Antibody mutations against a DUF982 domain-containing protein

The target, a DUF982 domain-containing protein from the Rhizobium/Agrobacterium group: MFRRYVRDYDLPLLGGDMDMCQKVFDIVCAQLHIEAGSELESRLAANIIQFYKQGFPSEPQLMIMARTVAIS

The starting antibody Fv: VH: QVQLVQSGAEVKKPGSSVKVSCKASGYTFSDFAIEWVRQAPGQGLEWMGIIVPKRGTTDYNQRFKGRVTITADESTSTAYMELSSLRSEDTAVYYCARPKKGGLGAFELWGQGTLVTVSS VL: DIVMTQTPLSLSVTPGQPASISCRSSQSLLDSYGNILVHWYLQKPGQSPQLLIYEVSKRASGVPDRFSGSGSGTDFTLKISRVEAEDVGVYYCMQFSSSLTTFGQGTKLEIK

Predicted complex (target, then binder):
Amino acid sequence: MFRRYVRDYDLPLLGGDMDMCQKVFDIVCAQLHIEAGSELESRLAANIIQFYKQGFPSEPQLMIMARTVAIS
Amino acid sequence: QVQLVQSGAEVKKPGSSVKVSCKASGYTFSDFAIEWVRQAPGQGLEWMGIIVPKRGTTDYNQRFKGRVTITADESTSTAYMELSSLRSEDTAVYYCARPKKGGLGAFELWGQGTLVTVSS
Amino acid sequence: DIVMTQTPLSLSVTPGQPASISCRSSQSLLDSYGNILVHWYLQKPGQSPQLLIYEVSKRASGVPDRFSGSGSGTDFTLKISRVEAEDVGVYYCMQFSSSLTTFGQGTKLEIK
């Protein structure tokens, strides 16, 4: 669950875009078969949050970044 | 024994809808995405969309302009792809596929394909 | 959308001879973030596609070592060192780097 990685001070910033971030997280985890509770899962979540905060990307931009991070 | 088994061939009229099933066996259904790909006769492969069964999360190729709906039923380990407002150019073999564990989006497991013929 | 362009579209090979199939992406959205990942599939006559090569160069389970993949940036290649009769079919590249998964047009391989 992506929400468990969101700190309380980031909740207001994400707002309605929480659903977008959750969608990107779900798709990438399932396509790459990222294990629940793994370090890769937590790293993916952290990078999605940071990329969102840096530029407020579109969903396609966020998807590309998330896949790139999971590949690395 | 790990497999995706799809529903049988269908003949449809223009303007109607088709719903193709994809039943998974031999693995934990909710752990993997199911993705849909079609192939028109004599043509290449076209990605249609994805579902993550655990949460029902979907994403679609916008070329279909909202005509595609992908769903999953965890209790039967079955994914469904519904294509509405059918046109003759929707005649194709429709495949479901599952990503490879650790394979970075590669489709390791494919259903046998379902021929959908759209004719008047 | 990233367009994947395969060359040649058709290839006729004498058994035992090498074959090479090229796949080029229209752009590299990952130059800023990493590498484009390309996978290769074979669709034998009357069958579903099967995975041959994933992550540019890794052979899928059960794929003979005469198949190899390489490439970077926008240019990727599938090579068969010695073509055999069971290699007949249509070869597709696929990219997994954009928000939309796309395939090449296919390369039909036939035996002379």

The site is mostly helical. The heavy chain meets the target stretch from Q22 to the loop residue H33, while the light chain lies mainly along P60 to I71. Antibody residues carry H: for heavy or L: for light, and target residues have no prefix. Numbering is sequential along each chain. All structures and binding effects here come from computation, not measurement.

What is the expected affinity change for R to H at position H:55? A decrease, so the starting design remains the running best. In CDR-H2, H:R55 forms a salt bridge with target D26 and rests against M1 and Q22. The candidate cannot be placed reliably on the target. Histidine, shorter and mostly neutral, probably cannot replace that charge pair.

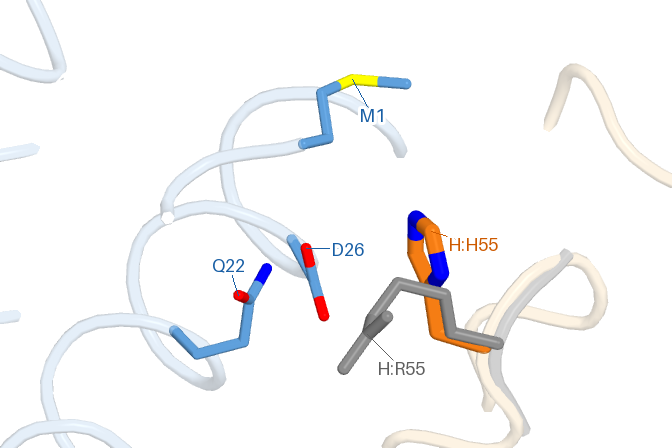
R to H at H:55 near target M1, Q22 and D26, with the old side chain gray, the new one orange and target residues blue. Here and below, any dashes link polar atoms that lie close in one sampled model; the text goes by what most predictions agree on, which may be fewer bonds.

Does L to K at position H:104 make this a better binder? Yes, by prediction, and it becomes the running best. The CDR-H3 leucine touches target L32 and I71. Lysine gives up L32 but stays against I71 and hydrogen bonds to its backbone, so a long carbon chain with a polar tip may suit this helix end. Elsewhere, H:T58 and L:S99 gain backbone hydrogen bonds to K23 and R67 respectively, L:F96 reaches I71, and L:S99 leaves P60.

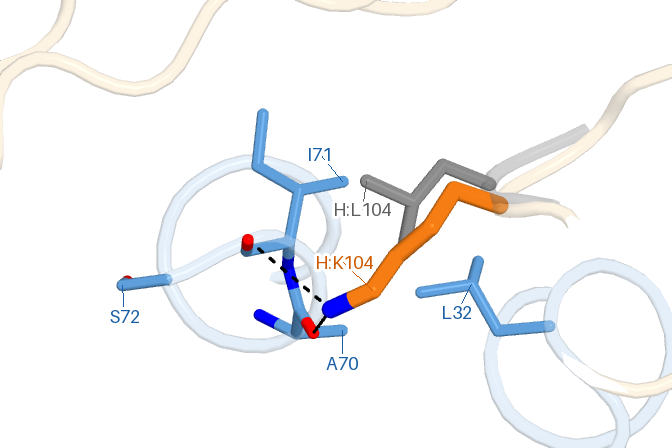
L to K at H:104, with target L32, A70, I71 and S72.

Should D to N at position H:31 and A to V at H:33 go into affinity maturation? No; the pair is predicted to undermine binding. Both CDR-H1 positions keep their contacts: a backbone hydrogen bond from H:31 to target H33, and packing between H:33 and target A30. However, the recently gained backbone bonds to K23 and R67 disappear as L:S99 returns to P60. Valine's bulk may shift the fit, though neither mutation is tested alone.

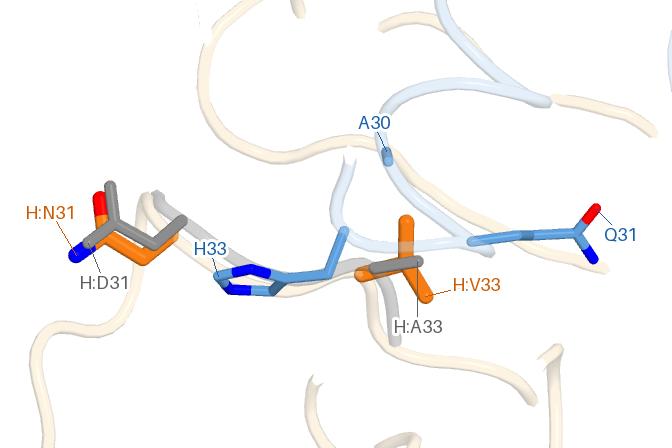
D to N at H:31 and A to V at H:33, with target A30, Q31 and H33.

Briefly, how do F to Y at position H:32 and K to G at H:101 affect binding? They impair it in the model and are dropped. Both original side chains lie against target H33. Tyrosine still does, but glycine only grazes it. Losing the lysine side chain and loosening CDR-H3 could explain the decline, although the tyrosine may contribute.

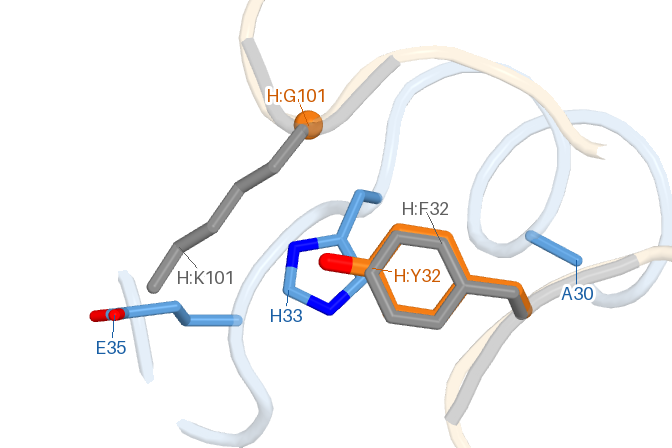
F to Y at H:32 and K to G at H:101, with target A30, H33 and E35.

What does V to L at position H:52 do to binding? It greatly weakens predicted binding, so valine stays. This CDR-H2 residue sits against target I27 and A30, and with leucine no dependable bound arrangement emerges. Both side chains are hydrophobic, which suggests that size or shape is the problem.

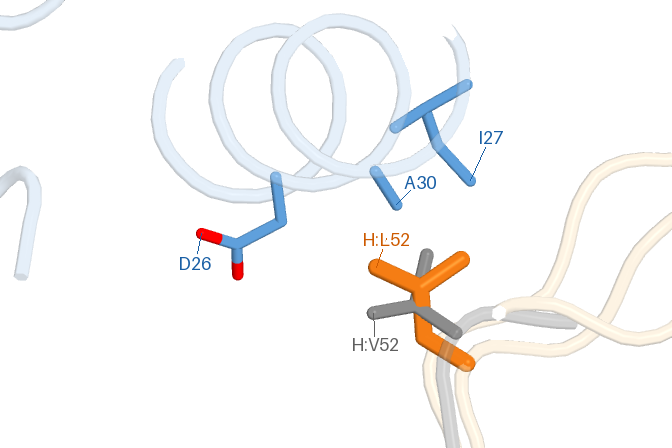
V to L at H:52, with target D26, I27 and A30.

What affinity change is expected from A to F at position H:33? A large decrease, and the running best stands. Alanine's methyl group meets target A30, whereas the phenylalanine candidate finds no convincing fit. There is probably no room for a ring against this helix, a reading consistent with the earlier candidate carrying valine here.

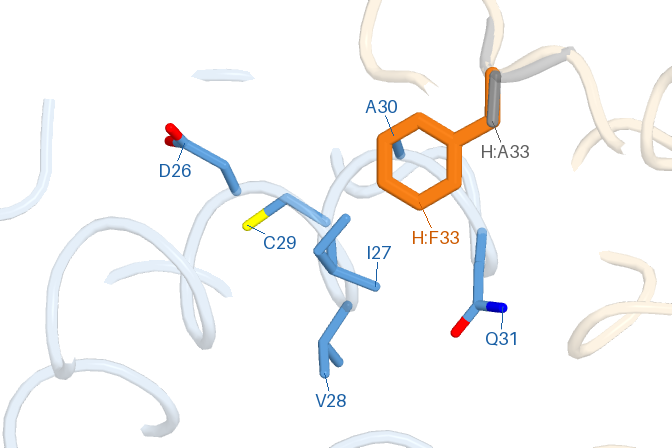
A to F at H:33, laid onto the earlier design's pose, with target D26 through Q31.

Does S to A at position L:99 make a better binder? No, predicted binding is about the same, and serine is retained. Either residue in this CDR-L3 position makes a backbone hydrogen bond to target R67. Alanine adds contact with M63, and L:F96 gains a backbone bond to R67, without evident benefit. The serine hydroxyl appears dispensable.

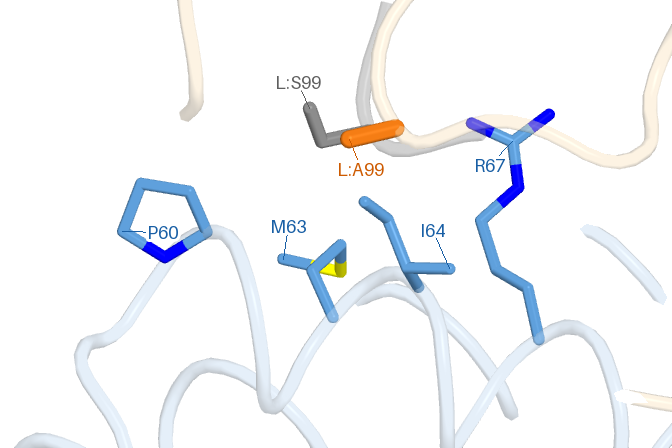
S to A at L:99, with target P60, M63, I64 and R67.

Should L to V at position L:30 and S to M at L:97 be carried forward? Yes; they boost modelled binding and join the running best. Neither leucine nor valine at L:30, in CDR-L1, touches the target steadily. In CDR-L3, methionine just brushes target I64, where serine has no lasting contact. Elsewhere, H:V52 gains D26 and L:S99 regains P60, while L:F96 loses L32 and I71 and H:T58 loses its bond to K23. These mixed contacts do not explain the gain, which might come from altered loop shape.

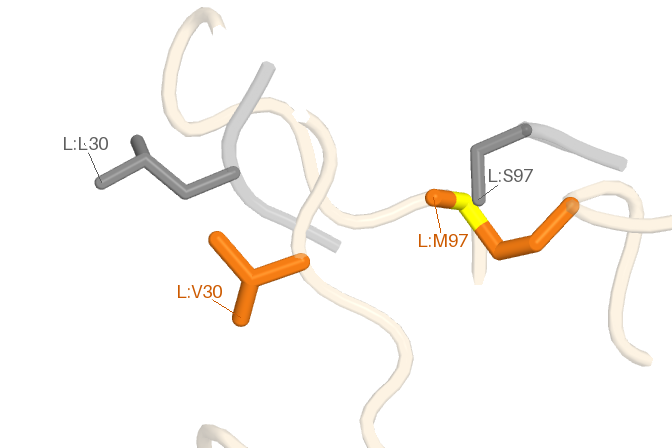
L to V at L:30 and S to M at L:97, with no target residue close enough to draw.

In short, what of R to T at position H:55 with D to T at H:59? The pair impairs predicted binding and is set aside. H:T55 touches target D26 but lacks arginine's salt bridge and its reach to M1 and Q22. H:T59, also in CDR-H2, replaces the salt bridge to K23 with a hydrogen bond. This removes a negative charge near target E59, but any relief seems too small to offset the lost charge pairs.

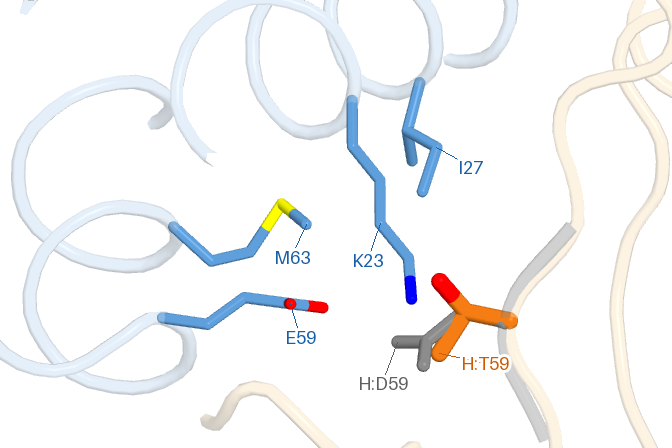
D to T at H:59, with target K23, I27, E59 and M63.

What do P to L at position H:99 and F to T at L:96 do to binding? They weaken it sharply in the model, and neither is kept. The original residues both meet target Q31, and L:F96 also lies against R67. Leucine keeps Q31 and adds target H33, while threonine makes only a backbone hydrogen bond to R67. L:S99 gains a backbone bond to Q31, but H:A33 loses A30, H:V52 loses I27 and H:K104 loses I71. Removing a rigid proline and an aromatic ring together may unsettle the center of the interface.

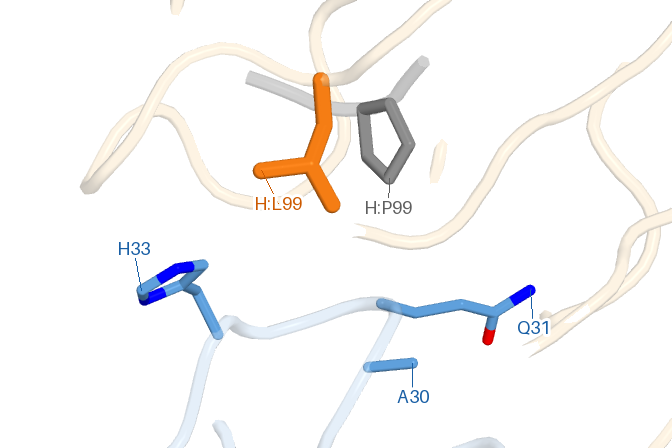
P to L at H:99, with target A30, Q31 and H33.

What is the expected affinity change for T to M at position H:57 with S to Y at L:98? A steep decrease, leaving the running best unchanged. H:T57 nestles among target K23, D26 and I27 and hydrogen bonds to D26, while L:S98 makes a backbone bond to R67. The candidate's placement is too uncertain to describe. Methionine lacks threonine's hydroxyl, and either larger side chain could crowd the target.

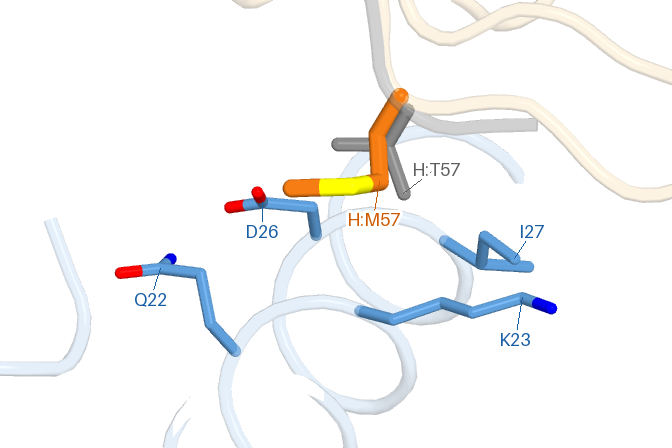
T to M at H:57, with target Q22, K23, D26 and I27.

Do R to H at position H:55 and T to N at H:57 make a better binder? No, a far worse one by prediction, and both are discarded. Arginine and threonine each engage target D26, by salt bridge and hydrogen bond respectively, and their replacements yield no trustworthy complex. Polarity alone seems insufficient here without matching charge and geometry.

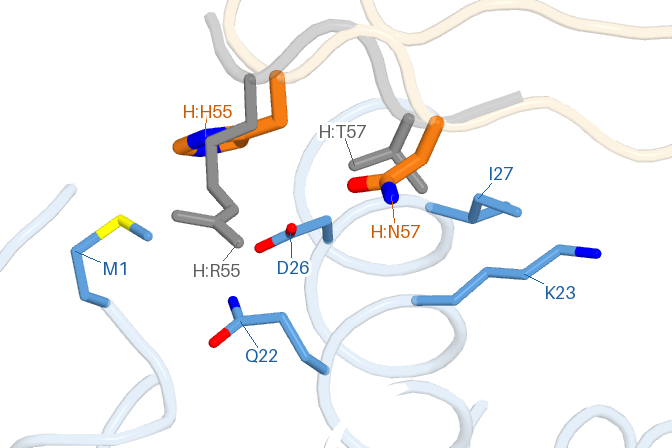
R to H at H:55 and T to N at H:57, with target M1, Q22, K23, D26 and I27.

Should R to Y at position H:55 and K to V at H:104 go into affinity maturation? No; they are predicted to undermine binding severely. The arginine pairs with target D26 and the lysine lies along I71, but the new residues' contacts cannot be assigned with confidence. Every candidate lacking H:R55 fares worse, which points toward the salt bridge, though the shorter valine may share the blame.

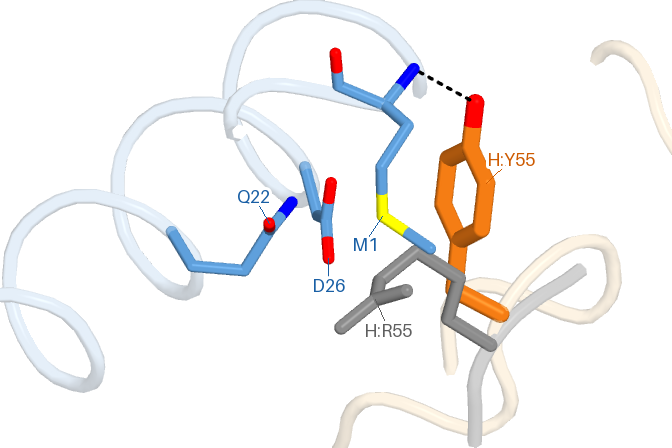
R to Y at H:55, with target M1, Q22 and D26.

Briefly, how do D to S at position H:31 and F to M at H:32 affect binding? They improve it in the model, giving a new running best. Aspartate lightly touches target A30 and H33, and serine skims only A30. Methionine preserves phenylalanine's contact with target H33. Nearby, H:P99 and H:K101 gain backbone hydrogen bonds to that histidine, while H:V52 loses D26. A smaller or more flexible pair may let CDR-H3 settle closer, but the credit cannot be divided.

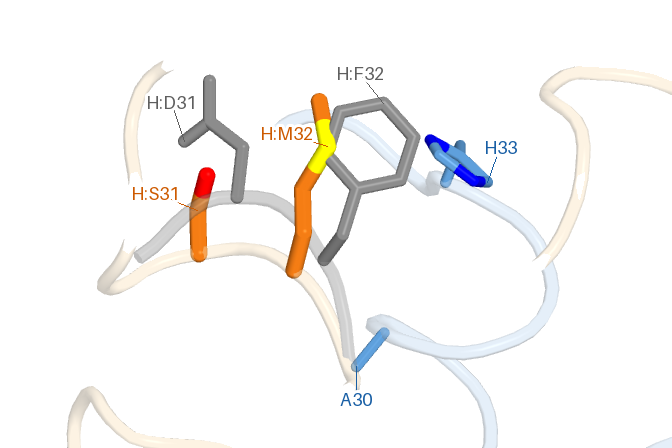
D to S at H:31 and F to M at H:32, with target A30 and H33.

What do P to E at position H:99 and M to L at L:97 do to binding? They greatly weaken computed binding and are rejected. Glutamate keeps proline's contact with target Q31 but loses its backbone bond to H33. At L:97, a faint contact with I64 gives way to faint ones with R67, T68 and I71. H:K100 and H:G103 gain backbone bonds to target H33, and H:K104 reaches L32. However, H:E35 loses its hydrogen bond to Q31, H:A33 loses A30 and H:D59 loses I27. Another acidic group near Q31 plausibly disrupts this region, though its effect is not isolated.

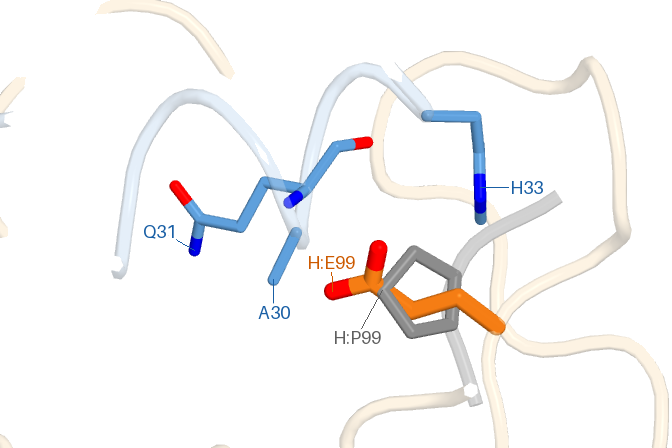
P to E at H:99, with target A30, Q31 and H33.

The best design overall carries D to S at H:31, F to M at H:32, L to K at H:104, L to V at L:30 and S to M at L:97. It is predicted to bind far better than the start, with moderate confidence in the modelled interface.

Its sequence: VH: QVQLVQSGAEVKKPGSSVKVSCKASGYTFSSMAIEWVRQAPGQGLEWMGIIVPKRGTTDYNQRFKGRVTITADESTSTAYMELSSLRSEDTAVYYCARPKKGGKGAFELWGQGTLVTVSS VL: DIVMTQTPLSLSVTPGQPASISCRSSQSLVDSYGNILVHWYLQKPGQSPQLLIYEVSKRASGVPDRFSGSGSGTDFTLKISRVEAEDVGVYYCMQFMSSLTTFGQGTKLEIK

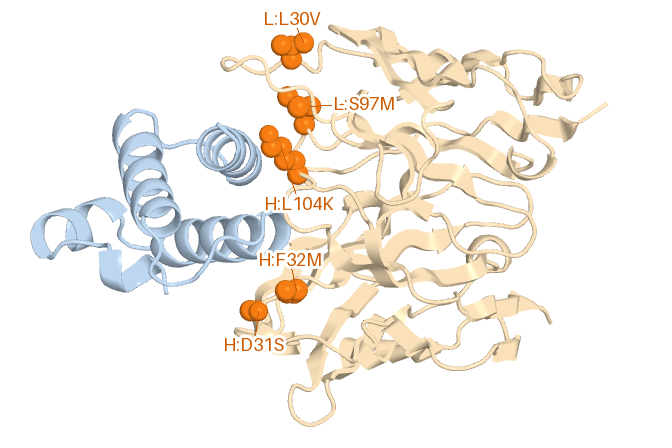
The final complex, with the target pale blue, the binder pale orange and side chains that differ from the start as orange spheres.

What does this target want from a binder? The predictions favor complementary polar groups in CDR-H2: arginine at H:55 and threonine at H:57 for target D26, and aspartate at H:59 for K23. They favor compact hydrophobic residues, H:A33 and H:V52, over the patch formed by I27 and A30. Around target Q31, they favor retaining H:P99, aromatic L:F96 and the hydrogen bond from H:E35.

Toward the edges, the predictions favor lysine over leucine at H:104 beside I71, and H:S31 with H:M32 near target H33, with H:K101 retained. L:V30 with L:M97 also helps, perhaps indirectly, while L:99 accepts serine or alanine. Many of these preferences rest on paired mutations. Taken together, the predictions advise against adding bulk at H:33 or H:52, giving up the CDR-H2 salt bridges, or disturbing the residues around Q31.